# An antibody Fv against a bacterial cytoplasmic protein

The target is a bacterial cytoplasmic protein, or possibly one domain of it: MKKIVFLLEEPSMKVLLDNLLPRLLSSLEIDTSEVSFKTIPHEGKQDLEKSIPRKLRAWREPGVRFIIVRDQDGADCIRLKKRLYQLCVDAGRDDSVVRIACNELESWFLGDLGAVAAAYNKPEIARLKNKAKFREPDNLSNAAQELKRLIPRYQKLKGARLIAPYIDYRRNHSNSFLILVEGIVRAIGSWR

The starting Fv, numbered sequentially along its heavy (H:) and light (L:) chains, with unprefixed residues belonging to the target: VH: EVQLQQSGAELVRPGALVKLSCKASGFTITSYLIHWVKQRPEQGLEWIGRIFAFDGDTIYDPKFQGKASITADTSSNTAYLQLSSLTSEDTAVYYCARQPPPPSYYAFDYWGQGTSVTVSS VL: DIQMTQSPASLSVSVGETVTITCRASENIDKYLAWYQQKQGKSPQLLVYAADTLKDGVPSRFSGSGSGTQYSLKINSLQSEDFGNYYCQHVSRFFIWTFGGGTKLEIK

Predicted starting complex, target first:
């Protein structure tokens, strides 16, 4: 059995991935006995970045790959990704994958307004998917605020729990989300 | 209007290295995936790879791993294809192309005019 | 790895005729297929995506259809400007892009 370990900036990323990953394996027709996932949430970017060298150095199981997921939070994505990847290399894991949520996790939810509409039983929200700002959600500097404007009761962890079951990666308008999925699939495929 | 303007024709010797450019106008390359495609005479179209310019992420067809290197410069809105250790098999026209977000995500909606690379001994 | 078999390899037809080009996948590709036209000396141009959706600005005489493993591009009432090469394209679930071998359309 191969194992992919996700080091995640925050708990809502874990909630999303714990739902998405089994559905992704099913869509790839991969037996769940062939690949397992472990999702490890953190308490923000400083906690995550401290954890990367510790976890990657200490993890001695053969056949393990690491995927690091962090919010952009206004950083230069190229420099941030390069710096995080270098932490992985320095810990002896040059086969690690780094993915950045641009600009924040809520961009991924706003990339699938059909999923948001279903989660909150508000079908009118799905009709907004073709509006300019929601066609390119990665360009929103205020994705969490935009989502809260659509759903005033939105809370990050509960929102992830409600929305995640409806997220469909093949229709999502967020390129940073689609790139995350591609990275997961490539990590799985490199063992096959 | 959306346009991908590619650099001019290259005549190079075997073993050399070449770097082709693809300058975007009418859109920002960080909002799109940029692909490179090879076309040899009489052999159709071959996908080389793509870049997400926002974070520099690349993926390549296994046949081009080690041959091709795709980069981007977001300040100049330009993607690049570098080909190394050139042989006669690399003689082709090279295109850059844009992949849009859904619904047409699984296609290339705009193409550059192509750059001819000739490798001669 | 999905193989895309495109047929016919070449076709010679008169202006005003109806043409059908087919693309067969080695497995179900679930309509993740596009069609391109490449006129002589030019870059490819997108005609159809998602198997059956016409790109804005493409003449209505073009249409795509198909499902599963079999897909077609149809050109009704062929015009003289339609000659050239036609390619299908698919992207796999592993995000590898594949083109069909092409169809050369010649006007009699």
């Amino acid at each position: 059995m191969k194992k992919i370990v996700f080091l995640l900036e925050e708990p809502s990323m874990k909630v999303l991935l714990d739902n998405l990953l089994p559905r992704l394996l099913s869509s790839l027709e991969i037996d769940t006995s062939e690949v397992s996932f472990k999702t490890i949430p953190h308490e923000g970017k400083q906690d995550l970045e401290k954890s990367i060298p510790r976890k990657l150095r200490a993890w001695r199981e053969p056949g393990v790959r690491f995927i690091i997921v962090r919010d952009q939070d206004g950083a230069d994505c190229i420099r941030l990704k390069k710096r995080l990847y270098q932490l992985c290399v320095d810990a002896g894991r040059d086969d690690s994958v780094v993915r950045i949520a641009c600009n924040e996790l809520e961009s991924w939810f706003l990339g699938d307004l059909g999923a948001v509409a279903a989660a909150y039983n508000k079908p009118e929200i799905a009709r907004l998917k073709n509006k300019a700002k929601f066609r390119e959600p990665d360009n929103l500097s205020n994705a969490a605020q935009e989502l809260k404007r659509l759903i005033p009761r939105y809370q990050k962890l509960k929102g992830a729990r409600l929305i995640a079951p409806y997220i469909d990666y093949r229709r999502n308008h967020s390129n940073s989300f689609l790139i995350l999925v591609e990275g997961i699939v490539r990590a799985i495929g490199s063992w096959r | 209007e959306v346009q991908l303007q590619q650099s001019g024709a290259e005549l190079v010797r075997p073993g050399a290295l070449v770097k082709l450019s693809c300058k975007a106008s009418g859109f920002t390359i960080t909002s799109y995936l940029i692909h490179w495609v090879k076309q040899r005479p009489e052999q159709g179209l071959e996908w080389i790879g793509r870049i997400f310019a926002f974070d520099g992420d690349t993926i390549y067809d296994p046949k081009f791993q080690g041959k091709a290197s795709i980069t981007a410069d977001t300040s100049s809105n330009t993607a690049y294809l570098q080909l190394s250790s050139l042989t006669s098999e690399d003689t082709a026209v090279y295109y850059c192309a844009r992949q849009p977000p859904p619904p047409s995500y699984y296609a290339f909606d705009y193409w550059g005019q192509g750059t001819s690379v000739t490798v001669s001994s | 790895d999905i193989q895309m078999t495109q047929s016919p390899a070449s076709l010679s037809v008169s202006v005003g005729e109806t043409v059908t080009i087919t693309c067969r996948a080695s497995e179900n590709i679930d309509k993740y297929l596009a069609w391109y036209q490449q006129k002589q000396g030019k870059s490819p141009q997108l005609l159809v995506y998602a198997a059956d959706t016409l790109k804005d600005g493409v003449p209505s005489r073009f249409s795509g259809s198909g499902s599963g493993t079999q897909y077609s591009l149809k050109i009704n009432s062929l015009q003289s400007e339609d000659f050239g090469n036609y390619y299908c394209q698919h992207v796999s679930r592993f995000f590898i892009w594949t083109f069909g071998g092409g169809t050369k359309l010649e006007i009699k």

Every structure here is computed, and every statement about binding is a prediction from a modelled interface, not a measurement.

## CDR-H2 and CDR-L3 beside the target helix

The first mutant changes H:aspartate 57 to lysine and L:phenylalanine 95 to threonine, and its predicted binding is far weaker. In the starting design, H:Asp57 of CDR-H2 forms salt bridges with Lys81, Arg99 and Arg186, while L:Phe95 of CDR-L3 lies against the helical residues Val181, Glu182 and Val185. The mutant docks differently, with the lysine hydrogen-bonding to the Arg170 backbone and the threonine meeting Leu178 and Ile179. Charge repulsion and the loss of a large ring are both plausible causes. The starting design remains the incumbent, the best so far.

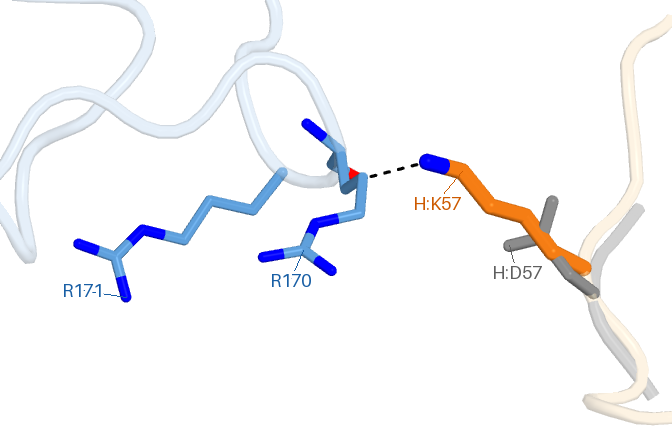
H:aspartate 57 to lysine near Arg170 and Arg171, with the old binder laid onto the new pose, the old side chain gray, the new one orange and target residues blue. Here and below, any dashes link polar atoms that lie close in one sampled model; only those that persist from model to model count as bonds in the text.

Changing H:isoleucine 59 to phenylalanine is predicted to be beneficial. Both side chains rest against Arg186, but a flat ring may cover the arginine better than a branched chain does. Elsewhere, L:Phe94 gains contact with Arg192 and L:Phe95 with Leu178, while H:Tyr105 loses its hydrogen bond to Glu182. This mutant becomes the incumbent.

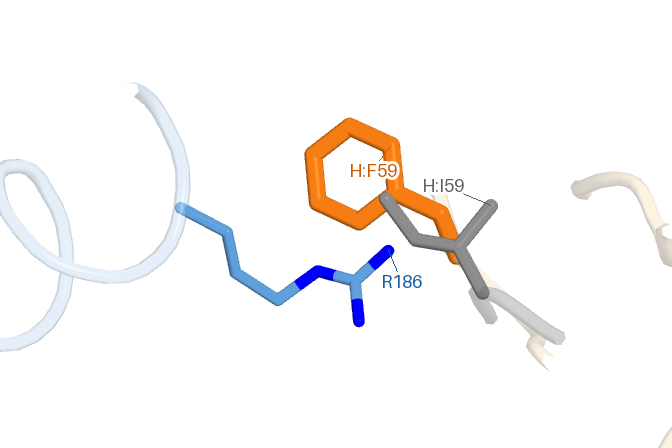
H:isoleucine 59 to phenylalanine, shown with Arg186.

With H:tyrosine 32 to phenylalanine and L:phenylalanine 95 to methionine, the modelled interaction gets weaker. Removing the hydroxyl in CDR-H1 ends a hydrogen bond to Glu136 and leaves the ring just grazing Asn175. The methionine keeps contact with Glu182 but gives up Leu178, Val181 and Val185. Either loss could be responsible, and neither mutation is kept.

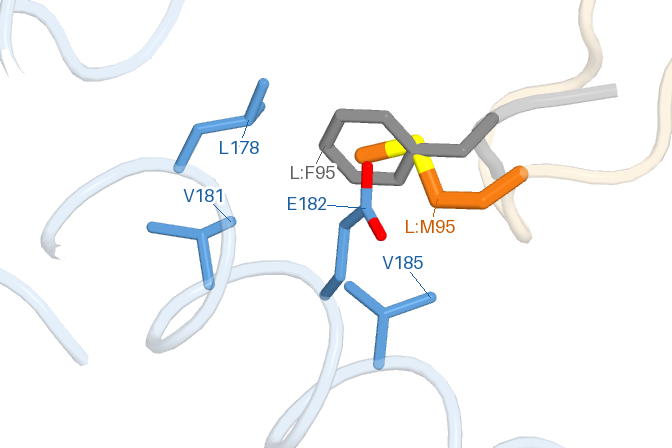
L:phenylalanine 95 to methionine, with Leu178, Val181, Glu182 and Val185.

## CDR-H3 and the charged surface near CDR-H2

The pairing of H:phenylalanine 59 to methionine with H:proline 103 to histidine is predicted to be neutral. The methionine only brushes Glu182 and Arg186. In CDR-H3, the proline's contacts with His173, Asn175 and Leu178 give way to a histidine that meets Arg171 and hydrogen-bonds to His173. A gain here might offset a loss at H:59, or both changes may matter little. The incumbent stands.

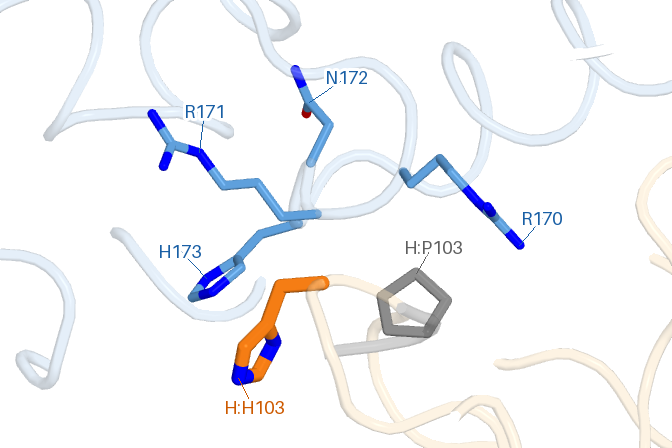
H:proline 103 to histidine beside the target loop from Arg170 to His173, with the old binder laid onto the new pose.

Mutating H:proline 102 to asparagine and H:tyrosine 105 to methionine is predicted to be tolerated, though it does not displace the incumbent. The asparagine loosens the proline's contact with His173. The tyrosine only skims Asn130 and Arg135 in the incumbent, and the methionine finds no stable partner, so there is probably little to lose. Neighbouring H:Pro101 and H:Pro103 pick up contacts along Arg171 to His173, which may compensate.

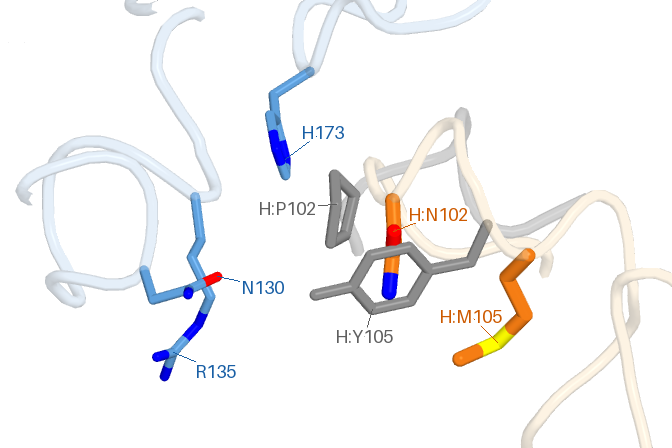
H:proline 102 to asparagine and H:tyrosine 105 to methionine, with Asn130, Arg135 and His173.

A mutant carrying H:arginine 50 to glutamate and H:proline 101 to tyrosine is expected to be a much weaker binder, and is set aside. H:Arg50 in CDR-H2 forms a salt bridge with Glu182, despite lying near the like-charged Arg186. Glutamate turns that bridge into an encounter between negative charges. The tyrosine retains the proline's contact with Glu136 and adds Asn175, while L:Arg93 comes close to the positive Arg170. The charge reversal is the likeliest cause, although it is not tested alone.

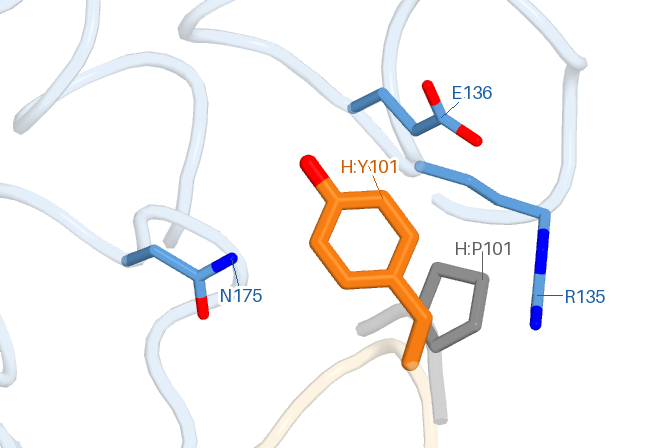
H:proline 101 to tyrosine, with Arg135, Glu136 and Asn175.

Predicted binding is essentially unchanged by H:aspartate 57 to glutamate. The incumbent's aspartate pairs with Arg99 and Arg186, whereas the longer glutamate pairs with Lys81 and Arg99 and touches Ile179. This basic patch apparently offers an acid alternative partners of similar value. The aspartate stays.

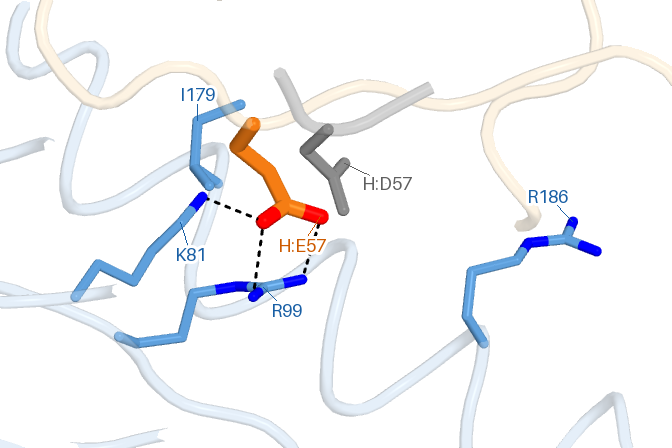
H:aspartate 57 to glutamate among Lys81, Arg99, Ile179 and Arg186.

For H:serine 104 to tyrosine, the prediction is again neutral, and the serine is retained. It sits against Arg171 and hydrogen-bonds to that residue's backbone, while the tyrosine makes no lasting contact with the target. The serine's bond therefore seems to contribute little, perhaps because water can replace it.

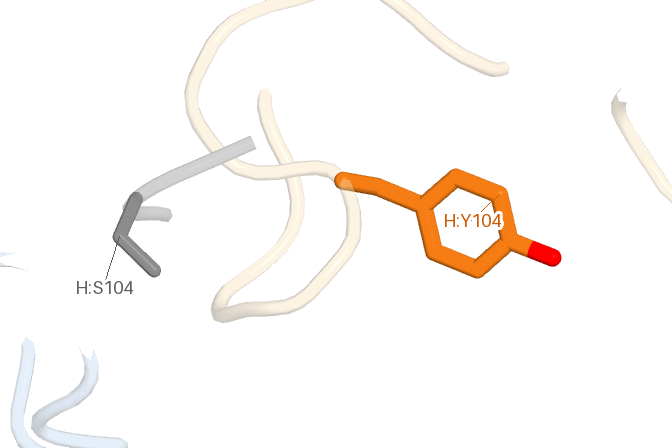
H:serine 104 to tyrosine, with the old binder laid onto the new pose and no target residue near enough to draw.

Together, H:aspartate 57 to glycine and H:proline 102 to valine are predicted to be tolerated. Glycine forfeits the salt bridges to Arg99 and Arg186 and scarcely reaches Lys81, while valine preserves the contact with His173. New contacts, including H:Tyr32 against Glu136 and H:Leu33 against Asn175, may make up the difference. An acid at H:57 thus appears dispensable in this setting, a reminder that salt bridges can look more important than they are. Neither mutation is carried forward.

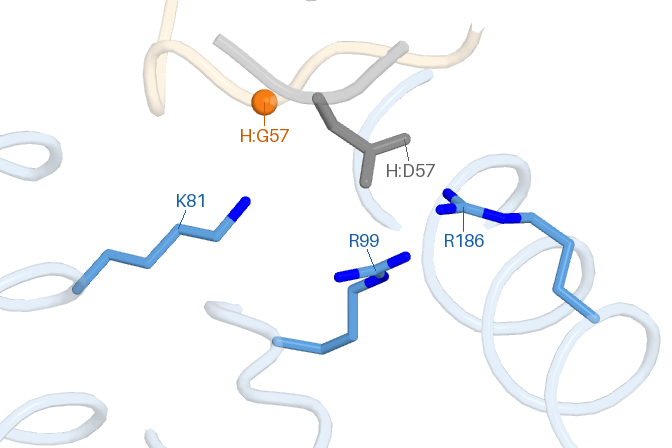
H:aspartate 57 to glycine, with Lys81, Arg99 and Arg186.

## Hydrophobic contacts across the interface

On its own, L:phenylalanine 95 to leucine is predicted to be deleterious. The ring spans Leu178, Val181, Glu182 and Val185, but leucine, like methionine before it, reaches only Glu182. Hydrophobicity alone seems insufficient, and the ring's breadth is probably what covers this face of the helix. That reading also fits the earlier threonine and methionine mutants. The phenylalanine is kept.

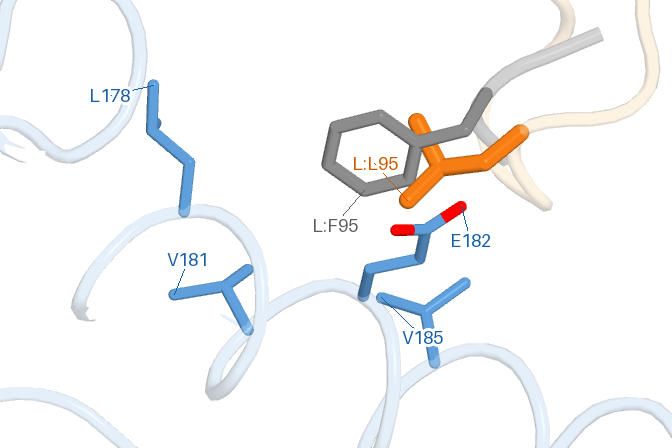
L:phenylalanine 95 to leucine beside Leu178, Val181, Glu182 and Val185.

Predicted binding is stronger with H:phenylalanine 54 to methionine. This CDR-H2 position keeps its contacts with Cys77 and Cys102 and now reaches Asp138 too. A flexible, sulfur-containing chain may fit around the cysteines better than a rigid ring. In CDR-H1, H:Tyr32 also settles against Glu136 and H:Leu33 against Asn175, although those contacts appeared in a neutral mutant as well. This mutant, which retains H:Phe59, is the new incumbent.

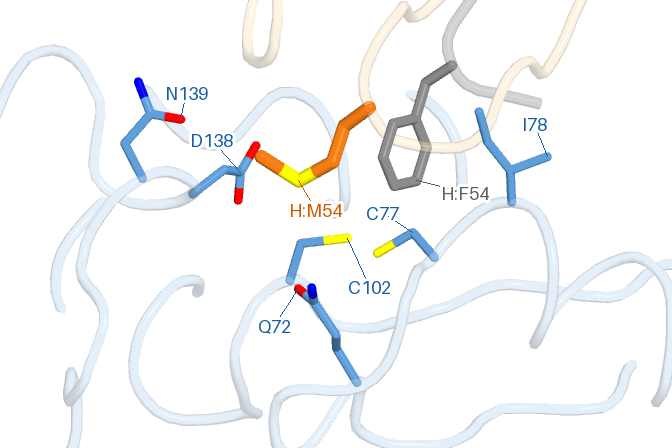
H:phenylalanine 54 to methionine at the site that includes Cys77, Cys102 and Asp138.

Replacing H:proline 102 with leucine is predicted to be neutral, so the proline remains. In the current incumbent it lies along Arg171, Asn172 and His173, whereas leucine makes only glancing contact with His173. H:Pro103 meanwhile gains Asn172. Taken with the asparagine and valine mutants, this suggests a permissive position whose neighbours can take over its contacts.

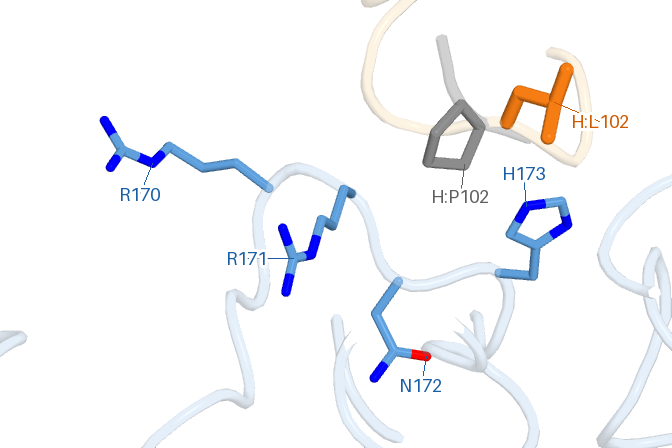
H:proline 102 to leucine alongside Arg170, Arg171, Asn172 and His173.

The modelled interaction is about as strong after L:phenylalanine 94 to tyrosine. Either ring rests on Val185, and the added hydroxyl finds no partner on the target. A backbone hydrogen bond from H:Thr58 to Arg186 disappears without evident cost. The incumbent is unchanged.

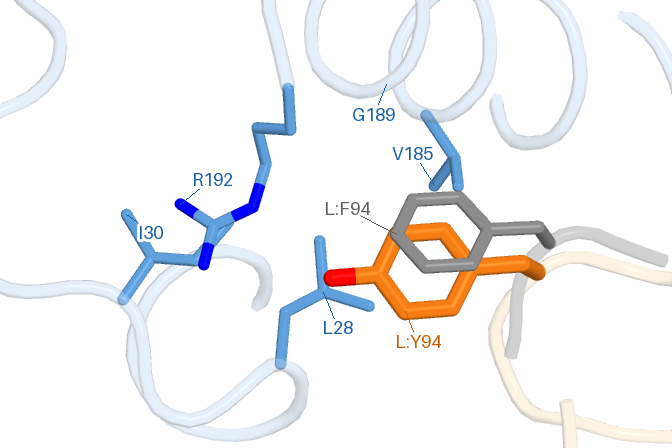
L:phenylalanine 94 to tyrosine, with Leu28, Val185, Gly189 and Arg192.

## Hydroxyl groups in CDR-H1 and CDR-H3

The combination of H:serine 31 to alanine and H:tyrosine 106 to phenylalanine is predicted to be advantageous and becomes the incumbent. Alanine loses the serine's hydrogen bond to Asn139 but keeps the backbone bond to Asn175. Phenylalanine lies against Arg170 as the tyrosine did. Elsewhere, H:Asp57 gains contact with Lys81, H:Arg50 approaches the like-charged Arg99, and both the H:Thr58 bond to Arg186 and the L:Arg93 salt bridge to Glu29 are lost. These contacts do not explain the gain. Shedding hydroxyls might lower the cost of displacing water, but neither mutation can be credited separately.

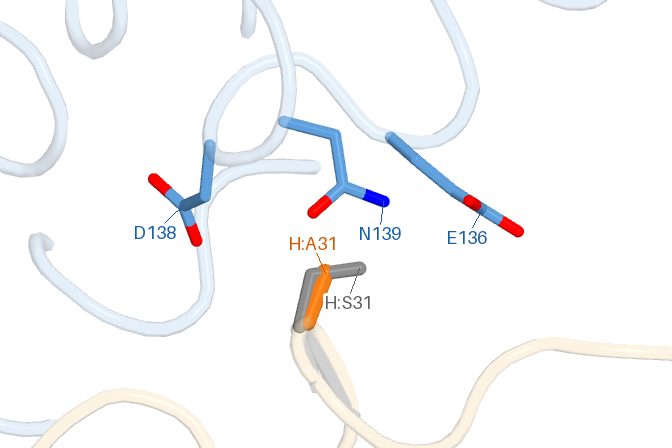
H:serine 31 to alanine, with Glu136, Asp138 and Asn139.

## The whole interface

The best design carries H:Ala31, H:Met54, H:Phe59 and H:Phe106. It is expected to be a far stronger binder than the starting Fv, and its interface is modelled with confidence.

Its sequence is: VH: EVQLQQSGAELVRPGALVKLSCKASGFTITAYLIHWVKQRPEQGLEWIGRIFAMDGDTFYDPKFQGKASITADTSSNTAYLQLSSLTSEDTAVYYCARQPPPPSYFAFDYWGQGTSVTVSS VL: DIQMTQSPASLSVSVGETVTITCRASENIDKYLAWYQQKQGKSPQLLVYAADTLKDGVPSRFSGSGSGTQYSLKINSLQSEDFGNYYCQHVSRFFIWTFGGGTKLEIK

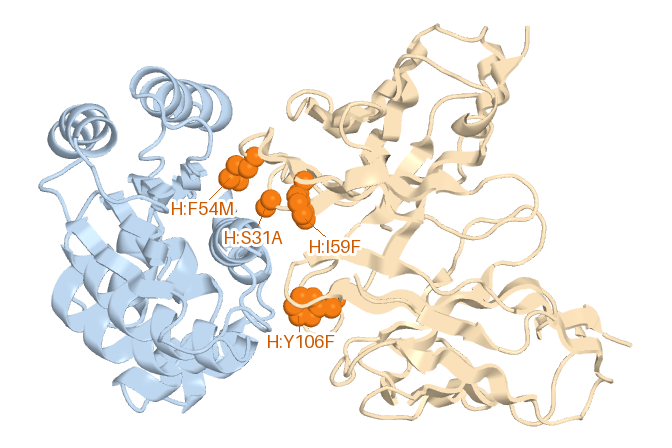
The complete final complex, with the target pale blue, the binder pale orange and side chains that differ from the start as orange spheres.

The predictions favor a binder that covers the helix running from Asn175 to Gly189. The clearest requirement is a broad ring at L:95, across Leu178, Val181, Glu182 and Val185. Beside it, L:94 accepts phenylalanine or tyrosine. Phenylalanine is preferred to isoleucine at H:59 against Arg186, although methionine is tolerated in a double mutant. At H:54, by Cys77 and Cys102, flexible methionine is preferred to phenylalanine.

On the evidence of paired mutations, the predictions also favor keeping a positive H:Arg50 opposite Glu182 and the H:Tyr32 hydroxyl at Glu136, and pairing alanine at H:31 with phenylalanine at H:106 against Arg170. H:57 accepts either acid, or glycine in the combination tried, and H:102 to H:105 tolerate varied side chains without predicted gain. The changes to avoid are nonaromatic replacements at L:95 and, less certainly, charge reversals that put an acid beside Glu182 or a base against Lys81, Arg99 and Arg186.